# An antibody Fv at the tryptophan site of a cupin protein

A tryptophan, the only one in its chain, sat in a loop at the site studied here. It belonged to the target, a cupin domain-containing protein from a Betaproteobacteria bacterium. All structures and binding calls below came from prediction, and nothing was measured.

Target sequence: MEAVKDASHLYEVERRATHAERPGFRINEIQISSNQKVPWHYHNNVQDTFYVLRGTIRIFLRDPKEEVRLGPGETFSVRPKRSHLVVNGGDTSATFLVLQGIGEYDFVPLT

Starting antibody Fv: VH: QITLKESGPTLVKPTQTLTLTCTFSGFSFTDVLEMISWIRQPPGKALEWLALIFSDDDKRNNPSLKSRLTVTKDTSKNQVVLTMTNMDPVDTATYYCARTGFFDAFEYWGQGTLVTVSS VL: DIQMTQSPSSLSTSVGDRVTITCRASQGISKDLAWYQQKPGKAPKLLIYEASKLQSGVASRFSGSGSGTDFTFTISSLQPEDVATYFCQQDKIIPFTFGQGTKLEIK

Here is the predicted structure of the unmutated complex.
């Protein structure tokens, strides 16, 4: 799959907002329903840091395989090139920040 | 109900390319946490994991064989295909395909197919 | 790569005896370990996953324990149909790796 610079058309969310964006750095807020997900993907250059604001998320990772569950106030960072999937961990909407950087943003979908 | 079956040649000559097909039924291979692996067992020896493919087409090869292995899938035909180049007599083994979920062990295996590499 | 070392390589014992097989990983794999039974000419059969969880349809005389690097597989009372090769496998880190196996025979 080829990298894209804008992933907003690749999956559905309830709400998305950008809080900051500069060359090599951005902060997005994402809200997903219990049935929505950020599909399997990786980034070539940026680290993702997830920061949960409301609800719970589950992050599945490859190489090695790993699952983390995050509730409000909890964080987890994913290094560049590590494939990950983000799903809702509960029955209500989950809201989280994705802090991305430092590096040129892309999004490499696996489907 | 869930089944996998390996098919392909049982005899190949050294340097030839082996192509094996895993045909599965009882699942559609669409769950984002599923993977199908190829695993081989030389006669009287330990099992060796070769490669896997995820339902989203992501792939992993055993580093010791990486340049020789290609795994592809055709979900419309319920098939996963292994291609292995430059076969050698040491590659003589029974070849299996097997399915697992993200945290599951290999619960479902094909019956295996013996591939002999000799001149 | 994570090396999986089994002990013993073969074992001959009597029906009704307790059988113990060990598996050591060359680095920590938490509980990401499975045990398989393989009879001649057959595909492996999963018995135990996540170190200690019994697979559905598997007899309760089979059990597993351990975490980290040291794991144990036990048959509480050996039955004639348990004659097979048993092996462990780690599924934490690619490449997934298997032990060389333990051949179990009845005296």
């Amino acid at each position: 799959m080829e990298a894209v610079k804008d992933a907003s058309h690749l999956y559905e969310v309830e709400r998305r907002a950008t809080h900051a964006e500069r060359p090599g750095f951005r902060i997005n807020e994402i809200q997903i329903s219990s049935n929505q997900k950020v599909p399997w993907h990786y980034h070539n250059n940026v680290q993702d840091t997830f920061y949960v604001l409301r609800g719970t998320i589950r992050i599945f990772l490859r190489d090695p395989k790993e699952e983390v569950r995050l509730g409000p106030g909890e964080t987890f960072s994913v290094r560049p090139k590590r494939s990950h999937l983000v799903v809702n961990g509960g029955d209500t909407s989950a809201t989280f920040l994705v802090l991305q950087g430092i590096g040129e943003y892309d999004f490499v979908p696996l489907t | 109900q869930i089944t996998l079956k390996e098919s392909g040649p049982t005899l190949v000559k050294p340097t030839q390319t082996l192509t094996l097909t895993c045909t599965f039924s009882g699942f559609s291979f669409t769950d984002v946490l599923e993977m199908i692996s190829w695993i081989r067992q030389p006669p009287g020896k330990a099992l060796e994991w070769l490669a896997l493919i995820f339902s989203d087409d992501d792939k992993r090869n055993n580093p010791s064989l990486k340049s020789r292995l290609t795994v592809t899938k055709d979900t419309s035909k319920n098939q996963v295909v292994l291609t292995m180049t430059n076969m050698d007599p040491v590659d003589t083994a029974t070849y299996y395909c097997a399915r697992t979920g993200f945290f599951d062990a290999f619960e479902y295996w094909g019956q295996g197919t013996l591939v002999t590499v000799s001149s | 790569d994570i090396q999986m070392t089994q002990s013993p390589s073969s074992l001959s014992t009597s029906v009704g005896d307790r059988v113990t097989i060990t598996c050591r990983a060359s680095q920590g794999i938490s509980k990401d370990l499975a045990w398989y039974q393989q009879k001649p000419g057959k595909a492996p059969k999963l018995l135990i996953y996540e170190a200690s969880k019994l697979q559905s349809g598997v007899a309760s005389r089979f059990s597993g324990s351990g975490s980290g690097t040291d794991f144990t597989f036990t048959i509480s009372s050996l039955q004639p149909e348990d004659v097979a090769t048993y092996f462990c496998q780690q599924d934490k880190i690619i490449p997934f790796t298997f032990g060389q196996g333990t051949k179990l025979e009845i005296k």

Binder residues carry H: for the heavy chain or L: for the light chain, and target residues have no prefix. Numbering is sequential along each chain, not by an antibody scheme. Each candidate was compared with the parent sequence, meaning the best design up to that point.

## The CDR-L3 and CDR-H2 loops

L:Lys92Asp reversed a charge in CDR-L3. The starting design could not be placed reliably on the target, so the lysine's partners were unknown. With this swap, the binder was predicted to hold the target more loosely. Its placement was also uncertain, leaving no contacts to explain the drop.

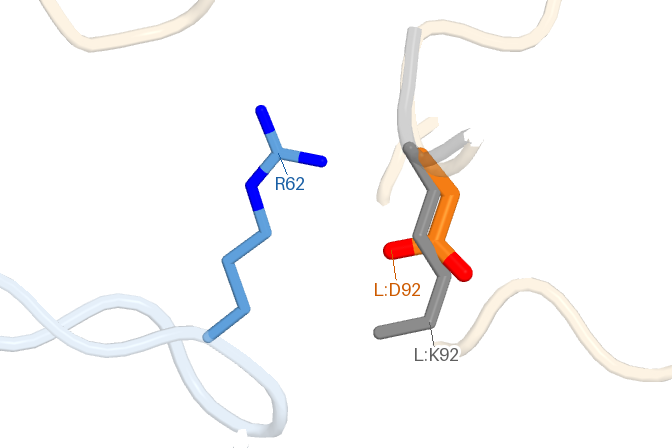
L:Lys92Asp near target Arg62, with the old binder laid onto the new pose, the old side chain gray, the new one orange and the target blue. Throughout, dashed lines are the polar contacts of just the one model drawn; the discussion ignores those that don't recur across predictions.

H:Arg60Tyr exchanged a positive CDR-H2 side chain, with no assignable contacts, for a neutral aromatic one. I'd call it a loser for predicted binding. No dependable pose emerged, so a need for the arginine's charge was only a guess.

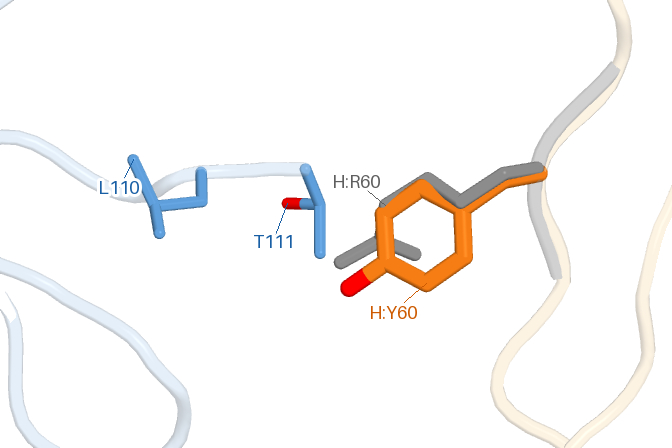
H:Arg60Tyr near target Leu110 and Thr111, with the old binder laid onto the new pose.

H:Asp56Ala trimmed a CDR-H2 aspartate, its partners likewise unknown, to a methyl group. For this variant, binding was expected to be weaker than the parent sequence's. The carboxylate may have been useful, but the model was too uncertain to show how.

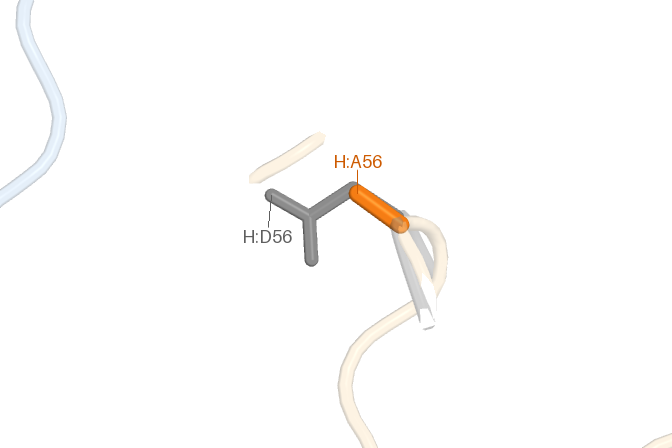
H:Asp56Ala, with the old binder laid onto the new pose and no target residue close enough to draw.

L:Lys92Glu replaced the unplaced CDR-L3 lysine with an acid one carbon longer than aspartate. With it in place, predicted binding fell, and the pose stayed unresolved. Both acids had lost ground, which suggested that the charge reversal mattered more than their length.

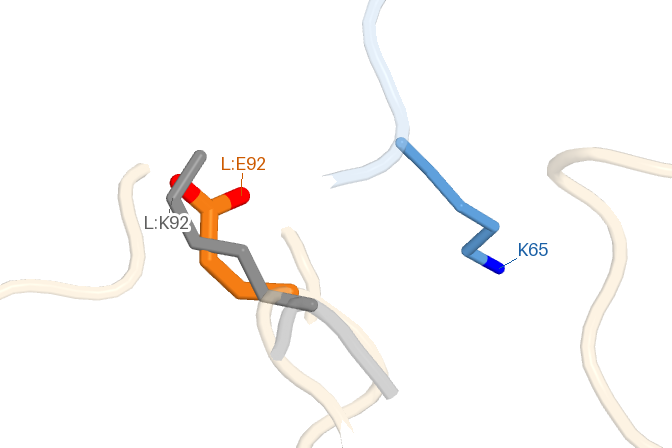
L:Lys92Glu with target Lys65.

H:Phe54Arg put a flexible cation in place of a CDR-H2 ring whose contacts could not be assigned. Compared with the parent sequence, this candidate showed a loss of predicted affinity. It offered no trustworthy structure from which to read a cause.

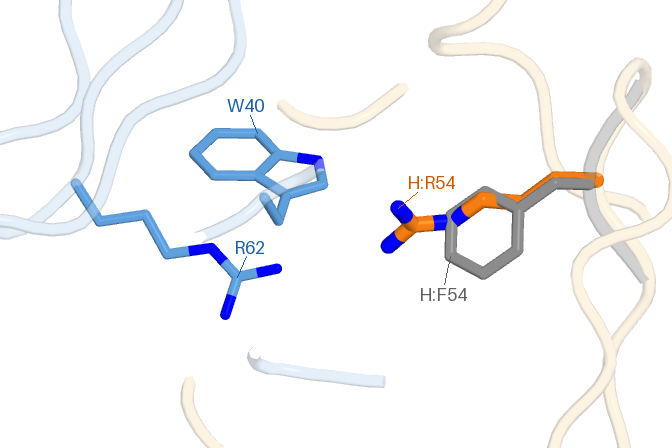
H:Phe54Arg near target Trp40 and Arg62, with the old binder laid onto the new pose.

H:Phe54Tyr added a hydroxyl to the same ring. When binding was computed, the swap helped, and this candidate became the parent sequence. The complex now had a credible pose, with H:Tyr54 resting against Arg62 on a target strand.

Aromatic rings pair well with arginine's flat guanidinium group, and tyrosine may have suited these polar surroundings better than phenylalanine. An arginine on the binder would have faced a like charge here, a plausible reason for the H:Phe54Arg result.

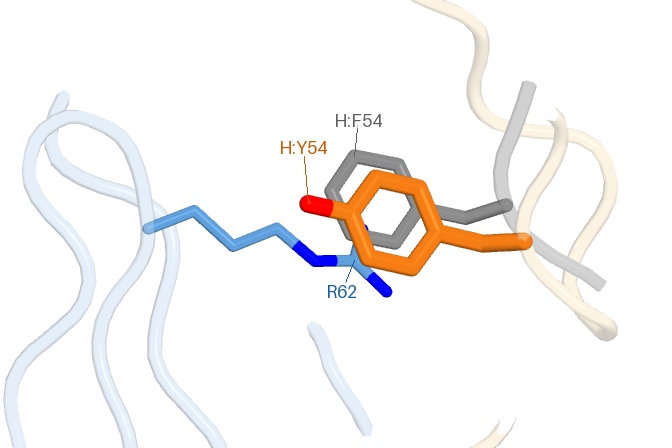
H:Phe54Tyr with target Arg62.

## CDR-L3 and the target loop around Pro64

L:Ile94Asn placed a polar amide where isoleucine had only grazed target Asp63. As for predicted binding, it was much like that of the parent sequence, which was kept. The asparagine formed a hydrogen bond to Asp63, and H:Phe103 gained contact with Glu66. The new bond may have done little more than replace those that both groups could make with water.

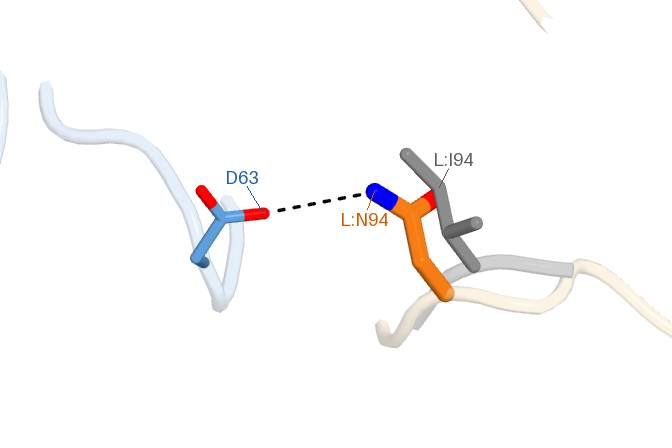
L:Ile94Asn with target Asp63.

L:Ile93Tyr enlarged the neighbouring residue, which had made only glancing contact with target Pro64. I'd call this one a winner for modelled binding, and it was carried forward alongside H:Tyr54. The tyrosine lay against Pro64, and L:Asp32 gained a salt bridge to Lys65. Proline rings sit well on aromatic faces, so the broader contact probably steadied the light chain against this loop.

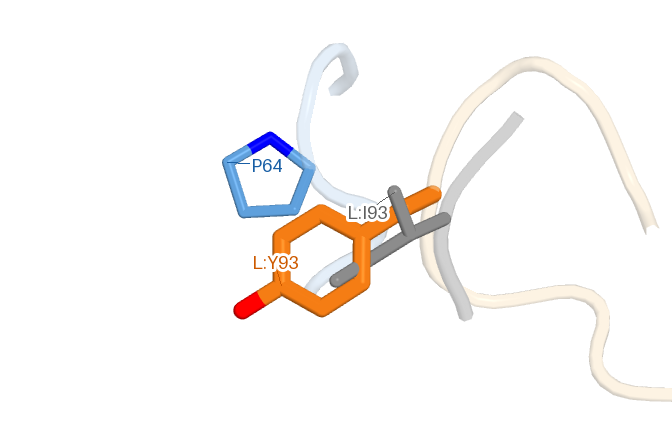
L:Ile93Tyr with target Pro64.

## The aspartates of CDR-H2 and CDR-L1

H:Asp56Trp introduced the largest side chain where, in the current parent sequence, aspartate touched Trp40 and Leu110 and formed a salt bridge with Arg62. For this variant, binding was expected to be far weaker. The binder no longer had a reliable placement. The indole probably crowded these neighbours while leaving Arg62 short of a charged partner.

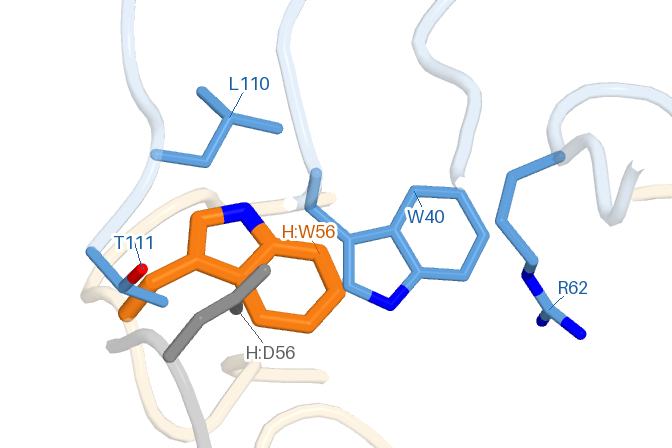
H:Asp56Trp with target Trp40, Arg62, Leu110 and Thr111.

L:Asp32Glu lengthened the CDR-L1 acid that lay against target Lys65 and paired with its charge. With glutamate in place, computed binding fell. The new side chain kept no consistent contact with the target. Farther away, H:Val32 lost its packing against Lys37 and Leu85, although H:Phe103 gained contact with Glu66. Since the charge was unchanged, the salt bridge seemed to depend on aspartate's shorter reach.

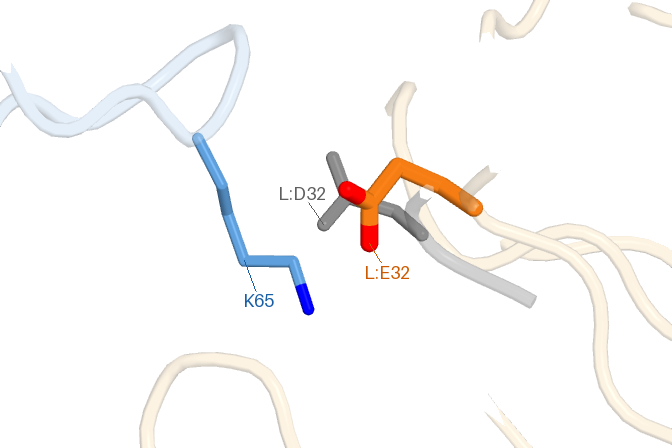
L:Asp32Glu with target Lys65.

H:Asp56Met substituted a flexible, neutral chain for the acid that met Trp40, Arg62 and Leu110. In comparison to the parent sequence, the candidate showed a loss of predicted affinity.

Methionine lay against Lys37 instead, and the surrounding contacts rearranged. H:Tyr54 and H:Asp58 moved onto Trp40, giving up their respective packing and salt bridge with Arg62. H:Val32 lost its backbone hydrogen bond to Trp40, while H:Lys59 gained a backbone-to-backbone bond with Leu110. The new contacts apparently could not make up for releasing Arg62.

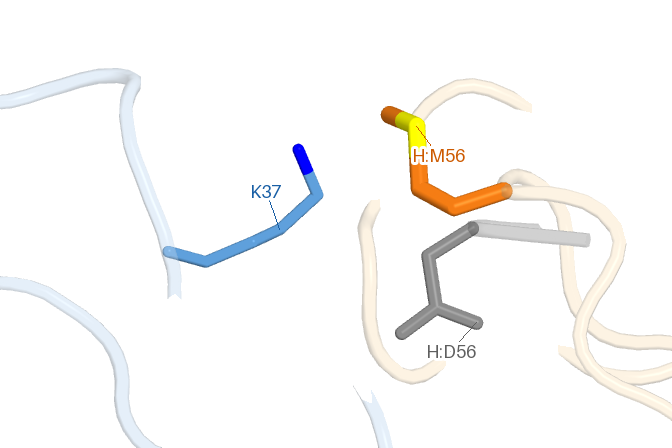
H:Asp56Met near target Lys37, with the old binder laid onto the new pose.

H:Asp56Tyr set a phenol ring in the aspartate's place beside Trp40, Arg62 and Leu110. Binding was evaluated in the model, and the swap hurt it badly, leaving no dependable pose. As with tryptophan, rigid bulk combined with the missing charge was the likely cause. A ring that suited Arg62 from H:54 did not suit it from H:56.

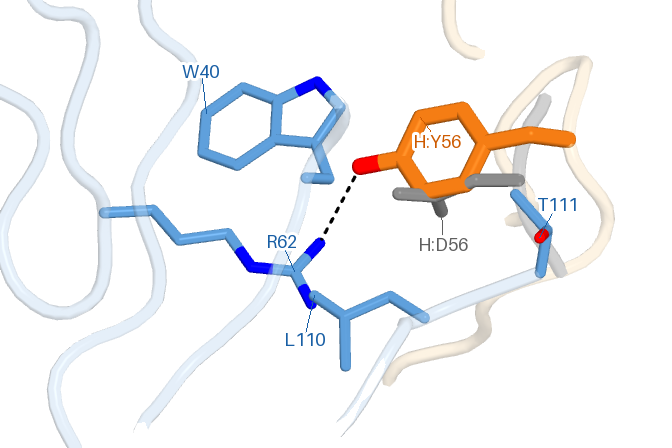
H:Asp56Tyr with target Trp40, Arg62, Leu110 and Thr111.

## The ends of CDR-H3

H:Thr100Gly removed a side chain near the start of CDR-H3 that had no lasting contact with the target. With this swap, the binder was predicted to hold the target far more tightly, and it became the parent sequence.

Glycine made no steady contact either. H:Phe102 came away from Trp40, H:Phe103 came away from Lys65, and L:Asp91 lost a backbone hydrogen bond to Lys65, so the contacts did not explain the gain. Glycine permits backbone angles that a branched threonine resists, and it may have let the loop settle with less strain.

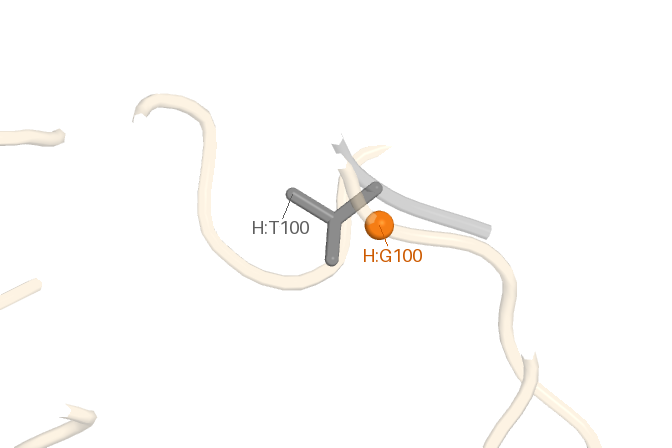
H:Thr100Gly, with no target residue close enough to draw.

H:Glu107Ala removed a charge at the other end of CDR-H3, where glutamate had no persistent target partner. I'd call it neutral for predicted binding, and the parent sequence kept its glutamate. Alanine did not engage the target either, consistent with a position that contributed little to the interface.

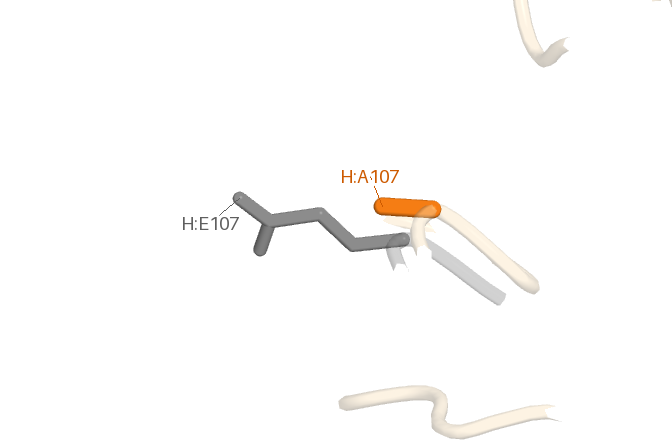
H:Glu107Ala, with no target residue within drawing distance.

## CDR-H2 beside the target's C terminus

H:Asp56Gly deleted a side chain that now touched Thr111 as well as Trp40 and Leu110, and still formed its salt bridge with Arg62. For this variant, binding was expected to be weaker than the parent sequence's.

Glycine merely brushed Thr111. H:Tyr54 traded its packing against Arg62 for a hydrogen bond to it, H:Asp58 lost its salt bridge to that arginine, and both leaned on Trp40. The backbone hydrogen bond from H:Val32 to Trp40 also disappeared. The resemblance to the methionine candidate suggested that the aspartate organized its neighbours as well as making contacts of its own.

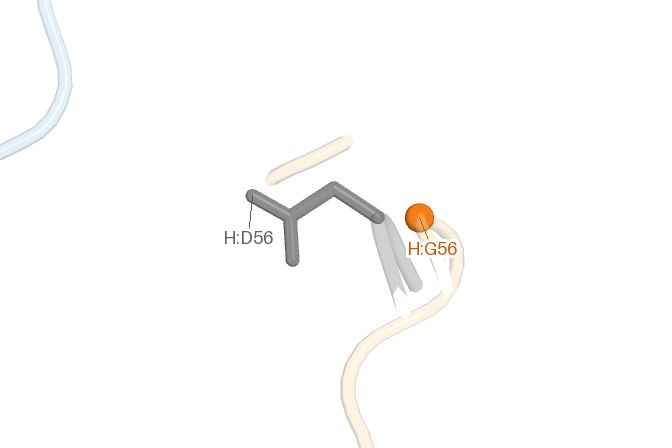
H:Asp56Gly, with the old binder laid onto the new pose and no target residue near enough to draw.

H:Asp56Ile put a branched hydrocarbon where the acid had paired with Arg62 among Trp40, Leu110 and Thr111. With it in place, predicted binding fell steeply, and the complex could not be modelled with confidence. Hydrophobic neighbours evidently did not make this a place for a hydrophobic residue. Every replacement tried here removed the charge and ranked lower, and the aromatic or branched ones fared worst, perhaps because they were hardest to accommodate.

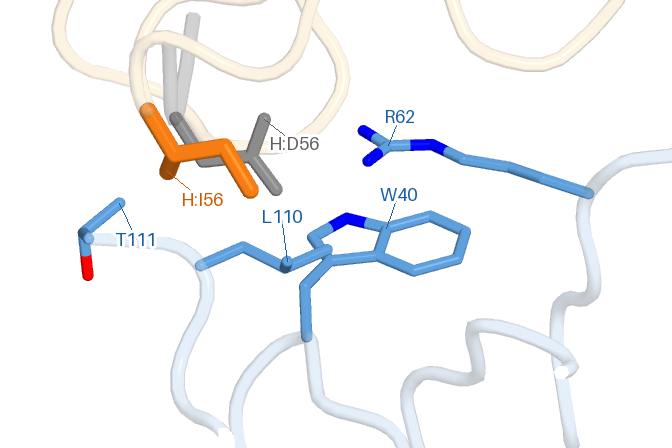
H:Asp56Ile with target Trp40, Arg62, Leu110 and Thr111, the variant laid onto the earlier design's pose.

## The whole interface

The best design in the series carried H:Phe54Tyr + H:Thr100Gly + L:Ile93Tyr. It was predicted to bind far better than the start, and its interface was modelled with confidence.

Final sequence: VH: QITLKESGPTLVKPTQTLTLTCTFSGFSFTDVLEMISWIRQPPGKALEWLALIYSDDDKRNNPSLKSRLTVTKDTSKNQVVLTMTNMDPVDTATYYCARGGFFDAFEYWGQGTLVTVSS VL: DIQMTQSPSSLSTSVGDRVTITCRASQGISKDLAWYQQKPGKAPKLLIYEASKLQSGVASRFSGSGSGTDFTFTISSLQPEDVATYFCQQDKYIPFTFGQGTKLEIK

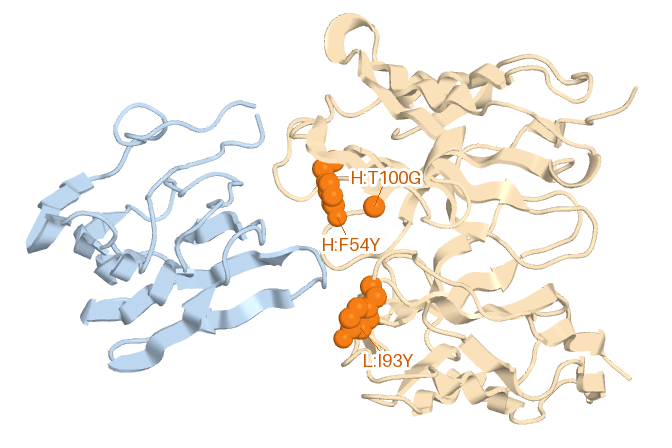
The final complex, with the target pale blue, the binder pale orange and the side chains that differ from the start as orange spheres.

Around target Arg62, the predictions favored an aromatic ring and short acids: tyrosine at H:54 for packing, and aspartates at H:56 and H:58 for salt bridges. H:Asp56 also fitted against Trp40, Leu110 and Thr111. Nearby, H:Arg60 paired with Asp63, which probably explained why arginine was preferred to tyrosine there.

Along Pro64 and Lys65, the models favored tyrosine at L:93 against the proline and aspartate at L:32 against the lysine, which also formed a salt bridge with L:Asp91. L:Lys92 touched Pro64 and hydrogen bonded to the Lys65 backbone.

Hydrophobic contacts came from positions that were never varied. H:Leu33, H:Phe102 and H:Phe103 gathered on Phe60, while H:Val32 lay against Lys37 and Leu85. Away from direct contact, glycine was strongly favored over threonine at H:100.

The predictions argued against acids at L:92, arginine at H:54, a longer acid at L:32 and every tested replacement of H:Asp56, above all an aromatic or branched one. Overall, they favored a binder that met this target's charges with opposite charges of the proper reach and laid aromatic rings against Phe60, Arg62 and Pro64.